# Designing a minibinder against a HigA family antidote protein

The target is an addiction module antidote protein of the HigA family, from Bacteroidota. Its binding site combines a hydrophobic patch on helices, an acidic rim and a long N-terminal loop.

Target sequence: MANVFDKEGNEFRTPIAFHPGEFLLEEVEERGLKKTDFAKSIGMLPGNLSELFKGKRNINARIAVKLEIALGISAEYWLGLQSVYDLTIAREMEQV

The starting design is a helical minibinder of 92 residues: SFMESQKRRRKRKARELREKFGNDPELLEVISRLIDRMPDNENARFLATPALMILRKANRILSEGDPEDPEVREEVRALLREVRRILDAVAQ

The predicted pose of the binder on its target:
């Protein structure tokens, strides 16, 4: 579902991996939210939120639902971004 | 809508990039295609955010480095080629 295919049916793969935490950081900044207040609103320790922004912590279903409630961006979208990232990293490891 | 918000952000990021990088043919092509709009389909839904984040990274590289440094400029061009690949994929 999270994958894109060209007209020959080959899976399109972005060569640049971005972690969904980077998008989350962009959303928090664009909305003018304080990071510590945002962490509290989604039940996350500020240090764990910092790890998420840096791509050291992944978005699971529980976090994705909390982000949906806090930001109005669906949990499914967050999980889709995480899946694209995870697959990109896994595929790069197989090509090394 | 979410897609319209993402389109506005892409346009802003592209404008910022043009201001820092200058009038480069690869940049102008990417900007023109982003302004024309991404299609409203499932592939575009999931690729709009990667495109936005790549533009953000390009802007950061130019802000942190010397925008006249050939290595910095080539790194940005590589990112623009990736945005172009995304645009090609969602146009199909």
């Amino acid at each position: 579902m999270a994958n894109v295919f060209d007209k020959e049916g080959n899976e399109f793969r972005t060569p640049i991996a971005f972690h969904p935490g980077e998008f989350l950081l962009e959303e928090v900044e664009e909305r003018g939210l304080k990071k510590t207040d945002f962490a509290k609103s989604i039940g996350m320790l500020p240090g764990n939120l910092s790890e998420l922004f840096k791509g050291k912590r992944n978005i699971n279903a529980r976090i994705a639902v909390k982000l949906e409630i806090a930001l109005g961006i669906s949990a499914e979208y967050w999980l889709g971004l995480q899946s694209v990232y995870d697959l990109t990293i896994a595929r790069e490891m197989e090509q090394v | 809508s979410f897609m319209e918000s993402q389109k506005r952000r892409r346009k802003r990021k592209a404008r910022e990039l043009r201001e820092k990088f200058g009038n480069d043919p690869e940049l102008l092509e990417v900007i023109s295609r982003l302004i024309d709009r991404m299609p409203d389909n499932e592939n575009a839904r999931f690729l709009a955010t990667p495109a936005l984040m790549i533009l953000r990274k390009a802007n950061r590289i130019l802000s942190e480095g010397d925008p006249e440094d050939p290595e910095v400029r080539e790194e940005v061009r590589a990112l623009l080629r990736e945005v172009r690949r995304i645009l090609d994929a969602v146009a199909q």

At the start, binder helix 3 lies across target F18, F23, Y77 and L81, helix 1 offers positive charges to target E26, E27 and E30, and helix 4 meets the loop around target F12. All structures and changes in binding described here come from computation, not from experiment. Each candidate makes one or two swaps in the binder, starting from the best design so far, and is compared with that design.

Candidate 1 makes the swaps F2R and N43E. Binder F2 rests against target F23, I73 and Y77, and binder N43 against target V4. Predicted binding is weaker, so the starting design stays. No reliable placement of the binder emerges, but putting a charge in place of a ring among hydrophobic neighbours is a plausible cost.

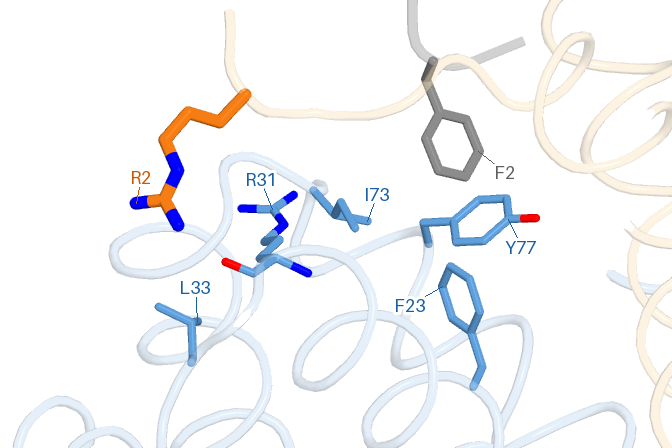
F2R is laid onto the earlier pose, with the old side chain gray, the new one orange, and target residues including F23, I73 and Y77 blue. The close-ups each come from a single predicted structure, whose polar contacts are dashed; the description keeps to bonds found in a majority of the models.

Candidate 2 combines F46I and P50H in helix 3, where the old residues touch target G80 and F18, respectively. It scores far above the start, and both swaps carry forward. Binder I46 reaches target V4, Y77, G80 and L81, while H50 meets target V84. The branched isoleucine may fit better, and removing proline may steady the helix, but their contributions cannot be separated.

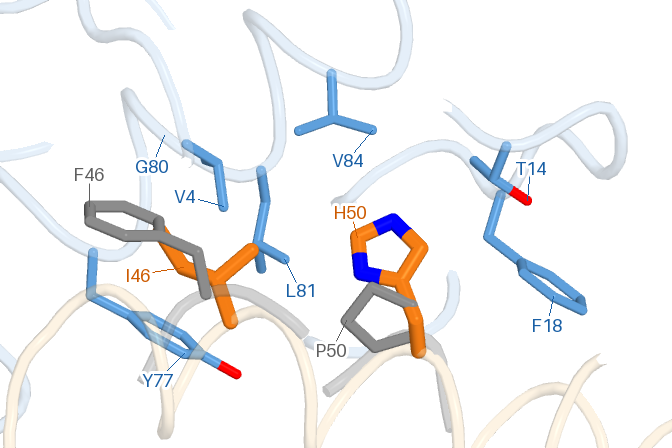
F46I and P50H are shown with target V4, F18, Y77, G80, L81 and V84.

Candidate 3 tries Q6Y, replacing a helix 1 glutamine that only grazes target F23 and Y77. Predicted affinity increases, and the swap is kept. The tyrosine has no lasting target contact, so its effect is probably indirect: binder R9 now lies against target F23, and binder L47 against target D6.

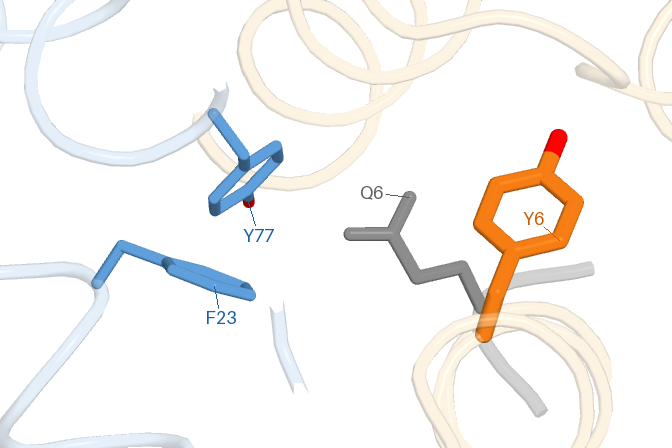
Q6Y is shown with target F23 and Y77.

Candidate 4 pairs R45P with E71A. Binder R45, in helix 3, leans on target Y77, while E71, in helix 4, has no consistent partner. It scores far below the best design so far. Proline still touches target Y77, but it lacks a backbone amide hydrogen and may distort the helix.

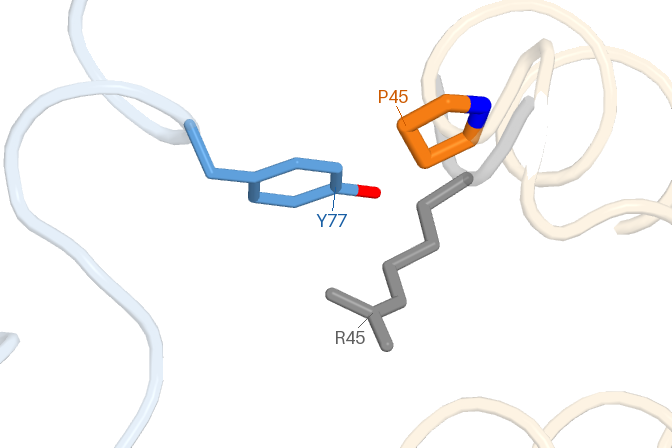
R45P is shown beside target Y77.

Candidate 5 introduces R8N and A89W. Binder R8 forms a salt bridge with target E30, and A89 shares a backbone hydrogen bond with target K7. Predicted binding is much weaker. The asparagine makes no steady contact, while the tryptophan spreads over target D6, N10, E11 and F12. This added packing apparently cannot make up for the lost polar bonds.

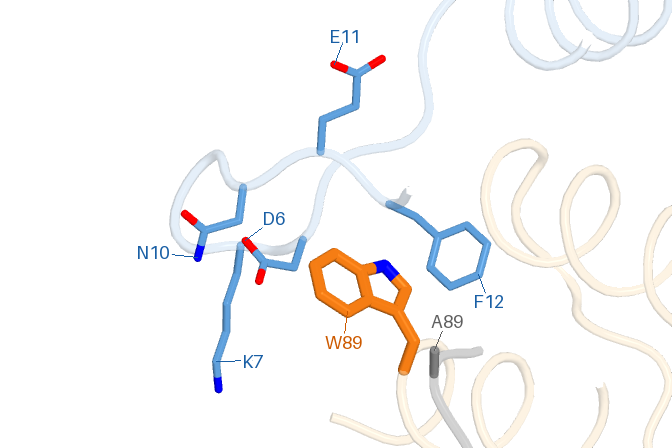
A89W is shown with target D6, K7, N10, E11 and F12.

Candidate 6 carries R45K, at the contact with target Y77, and V90E, at a position that skims target K7. Predicted affinity decreases. Both new residues keep those relationships, although binder E82 loses its hydrogen bond to target T14. The contacts at the swapped positions do not explain the decline.

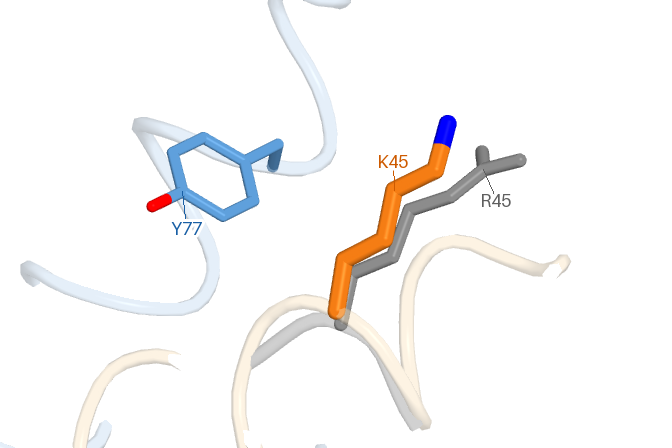
R45K is shown next to target Y77.

Candidate 7 changes helix 3 with R45T and M53L. The arginine touches target Y77, and the methionine covers target F18, E22 and F23. The result scores far below the best design so far. Both replacements retain those partners, but binder F2 leaves target Y77 and binder E42 loses its hydrogen bond to target S74. Shorter, branched side chains may seat the helix differently.

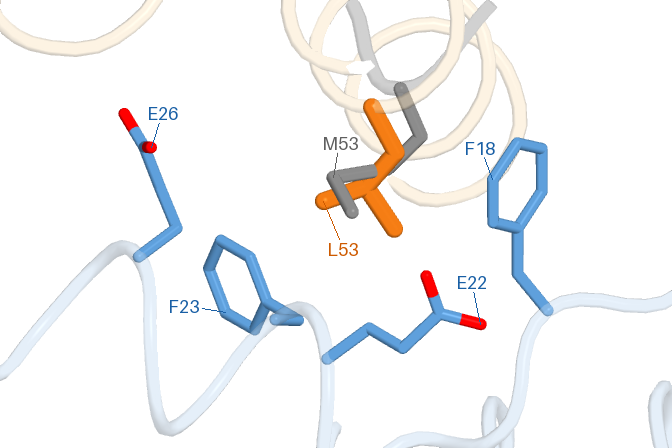
M53L is shown among target F18, E22, F23 and E26.

Candidate 8 alters helix 4 with E82F and D88M. Binder E82 hydrogen-bonds to target T14 and touches P15, while binder D88 has a backbone hydrogen bond to target K7. Predicted affinity decreases sharply. The modelled complex is too uncertain to interpret, though this stretch of the target loop may prefer polar partners.

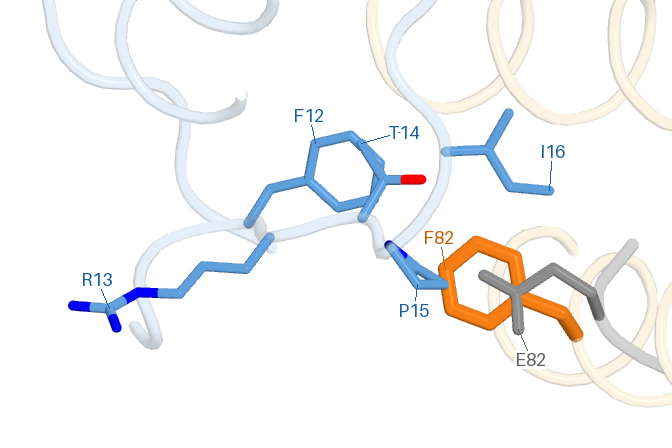
E82F is shown with the target loop from F12 to I16.

Candidate 9 makes I46F and H50K. The isoleucine sits among target V4, Y77, G80 and L81, and the histidine against target F12 and V84. Predicted binding is far weaker. The binder shifts, with phenylalanine reaching target M1 and V84 and lysine turning to target T14 and the I16 backbone. The larger ring, the charge or both may upset the fit.

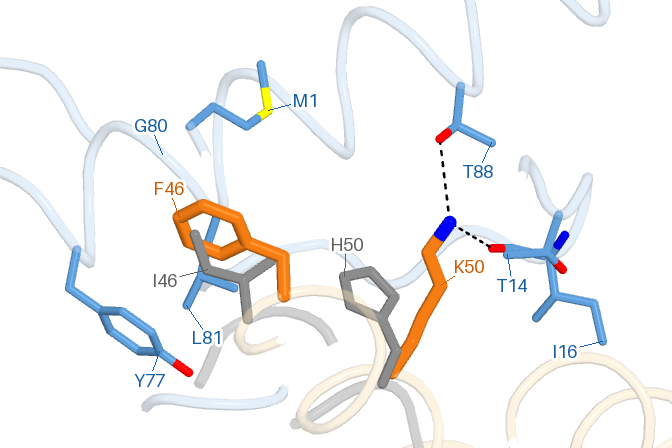
I46F and H50K are shown with target M1, T14, I16, Y77, G80 and L81.

Candidate 10 tests R45P alone, again replacing the arginine against target Y77. It scores far below the best design so far, so this swap is costly even without E71A. The contact with target Y77 survives, but nearby binder E42 and N43 lose their interactions with target S74 and V4, respectively. That pattern suggests proline disturbs this part of helix 3.

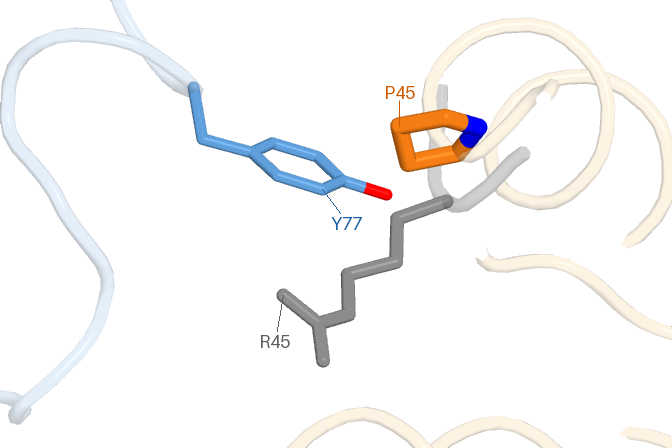
The single swap R45P is shown with target Y77.

Candidate 11 joins R12E to I46Q. Binder R12 pairs with target E30, and I46 nestles against target V4, Y77, G80 and L81. Predicted affinity decreases greatly. The glutamine keeps those neighbours and adds hydrogen bonds to the target backbone, while the glutamate loses the salt bridge. Repulsion from the acidic rim and the cost of burying a polar amide are both plausible causes.

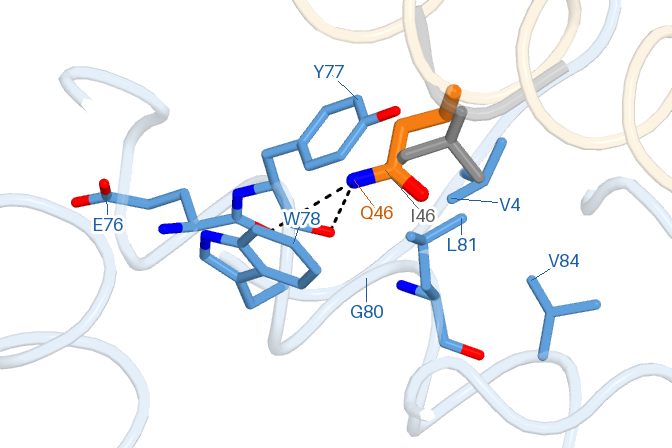
I46Q is shown with target V4, E76, Y77, G80 and L81.

Candidate 12 contains I54K and A91V. Binder I54 lies on target I16 and F18, while A91, near the binder's end, brushes target K7. Predicted binding is much weaker. The lysine hydrogen-bonds to target T14 and the I16 backbone, and the valine finds no stable partner. The new bonds may be poor compensation for lost hydrophobic packing.

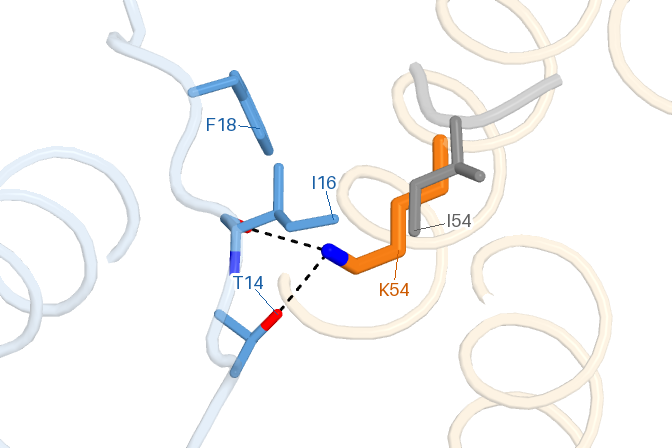
I54K is shown with target T14, I16 and F18.

Candidate 13 brings in R12N and N43M. The arginine bridges to target E30, while binder N43 touches target V4 and F5 and hydrogen-bonds to the latter's backbone. This candidate scores below the best design so far. Methionine contacts target M1, V4 and V84, but the salt bridge and that hydrogen bond disappear, and either loss could matter.

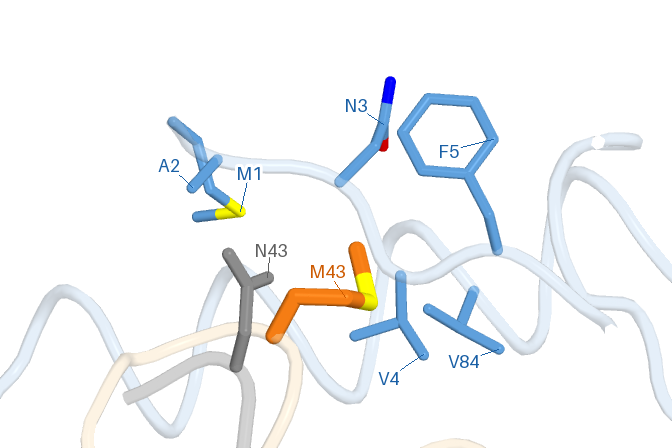
N43M is shown with target M1 through F5 and V84.

Candidate 14 applies L47Y and E82K. Binder L47 touches target D6 and F12, and E82 engages target T14 and P15. Predicted affinity decreases steeply, and no dependable pose is found. Crowding by the tyrosine or the charge reversal could be responsible, but there are no trustworthy new contacts to judge by.

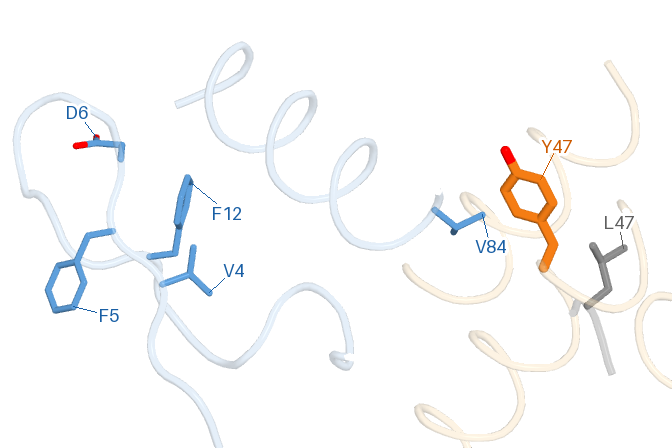
L47Y is shown with target V4, F5, D6, F12 and V84.

Candidate 15 adds glutamates through S5E and A91E. Binder S5 hydrogen-bonds to target E27, whereas A91 scarcely reaches target K7. It scores far below the best design so far. Position 91 remains marginal, and position 5 loses its bond. An acid facing the target's acidic rim is probably repelled.

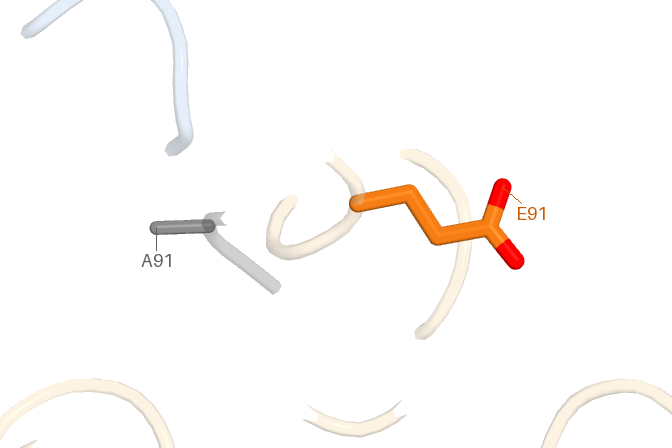
A91E is shown with the old binder laid onto the new pose and no target residue near enough to draw.

Candidate 16 revises helix 1 with Y6L and K13R. The tyrosine has no steady partner, and the lysine forms a salt bridge with target E26. Predicted binding is stronger, and both swaps carry forward. Binder L6 settles against target F23, as does binder F2 once more. Binder R13 preserves the bridge, and R9 gains one to target E30. The smaller leucine may let the helix fit more snugly, though the new arginine could also contribute.

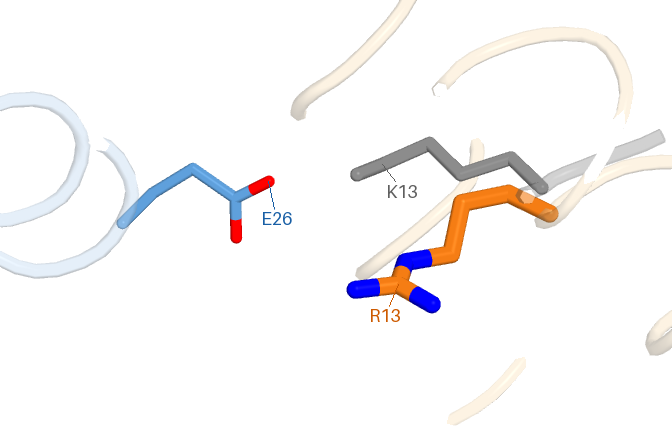
K13R is shown beside target E26.

Candidate 17 makes the swap E42Y in helix 3, where the glutamate hydrogen-bonds to target S74. Predicted affinity is essentially unchanged, and the swap is not kept. The tyrosine lies against target E76 and G80, perhaps trading a hydrogen bond for packing of similar worth.

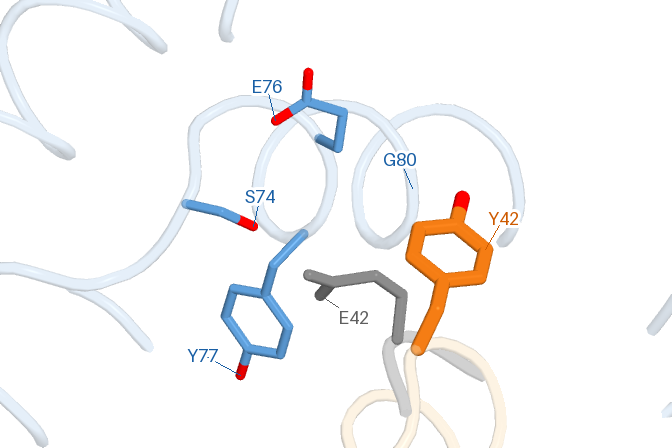
E42Y is shown with target S74, E76, Y77 and G80.

Candidate 18 restores two starting residues with I46F and H50P. Here binder I46 touches target M1, Y77, G80 and L81, and H50 touches target F18 and V84. Predicted binding is far weaker. The phenylalanine reaches only target G80 and V84, and the proline only target F18. This mirrors candidate 2 and again suggests that the isoleucine and histidine pair fits the patch better.

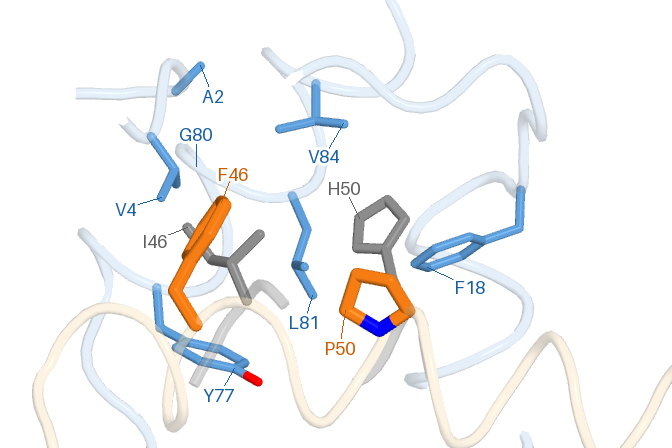
I46F and H50P are shown with target F18, Y77, G80, L81 and V84.

Candidate 19 tries F2V, replacing the ring that rests on target F23, I73 and Y77. It scores below the best design so far. Valine makes only glancing contact with target I73 and is probably too short to cover this patch.

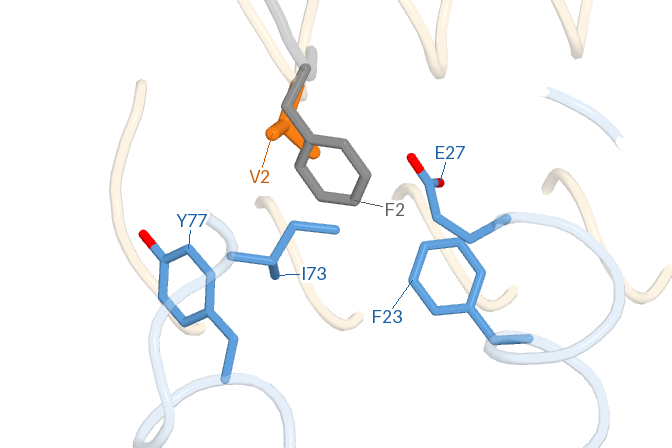
F2V is shown with target F23, E27, I73 and Y77.

The best design overall is candidate 16, which carries Q6L, K13R, F46I and P50H relative to the start. It scores far above the starting design, and its interface is predicted with confidence.

Final sequence: SFMESLKRRRKRRARELREKFGNDPELLEVISRLIDRMPDNENARILATHALMILRKANRILSEGDPEDPEVREEVRALLREVRRILDAVAQ

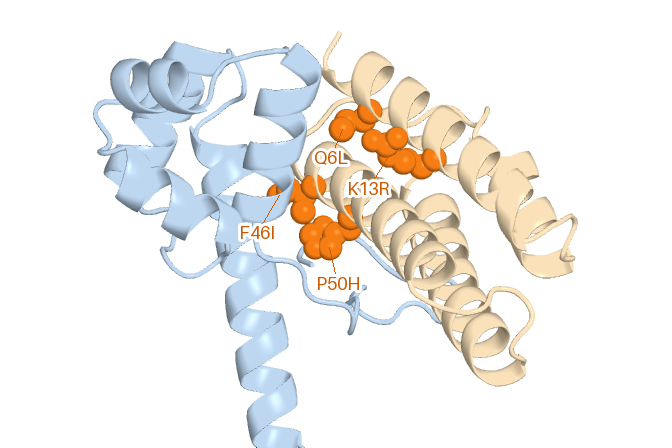
The whole final complex shows the target in pale blue and the binder in pale orange, with side chains that differ from the start as orange spheres.

Against this target, the predictions favor an undisturbed helix 3 with closely fitting side chains over the hydrophobic patch. Binder I46 and H50 are favored as a pair, while L47, T49, M53 and I54 extend the packing, although T49 is never varied. Arginine is the preferred residue among those tried at binder position 45, whereas position 42 accepts glutamate or tyrosine.

On helix 1, the predictions favor a large hydrophobic ring at position 2, leucine at 6 together with arginine at 13, and further arginines such as R9 and R12 facing target E26, E27 and E30. On helix 4, they favor keeping the polar E82 near target T14 and the small A89 against target F12, though this evidence comes from paired swaps. They argue directly against proline at binder position 45 and valine at 2. More tentatively, they argue against acids facing the acidic rim, charged or polar replacements for binder I46 and I54, and added bulk against the target's N-terminal loop.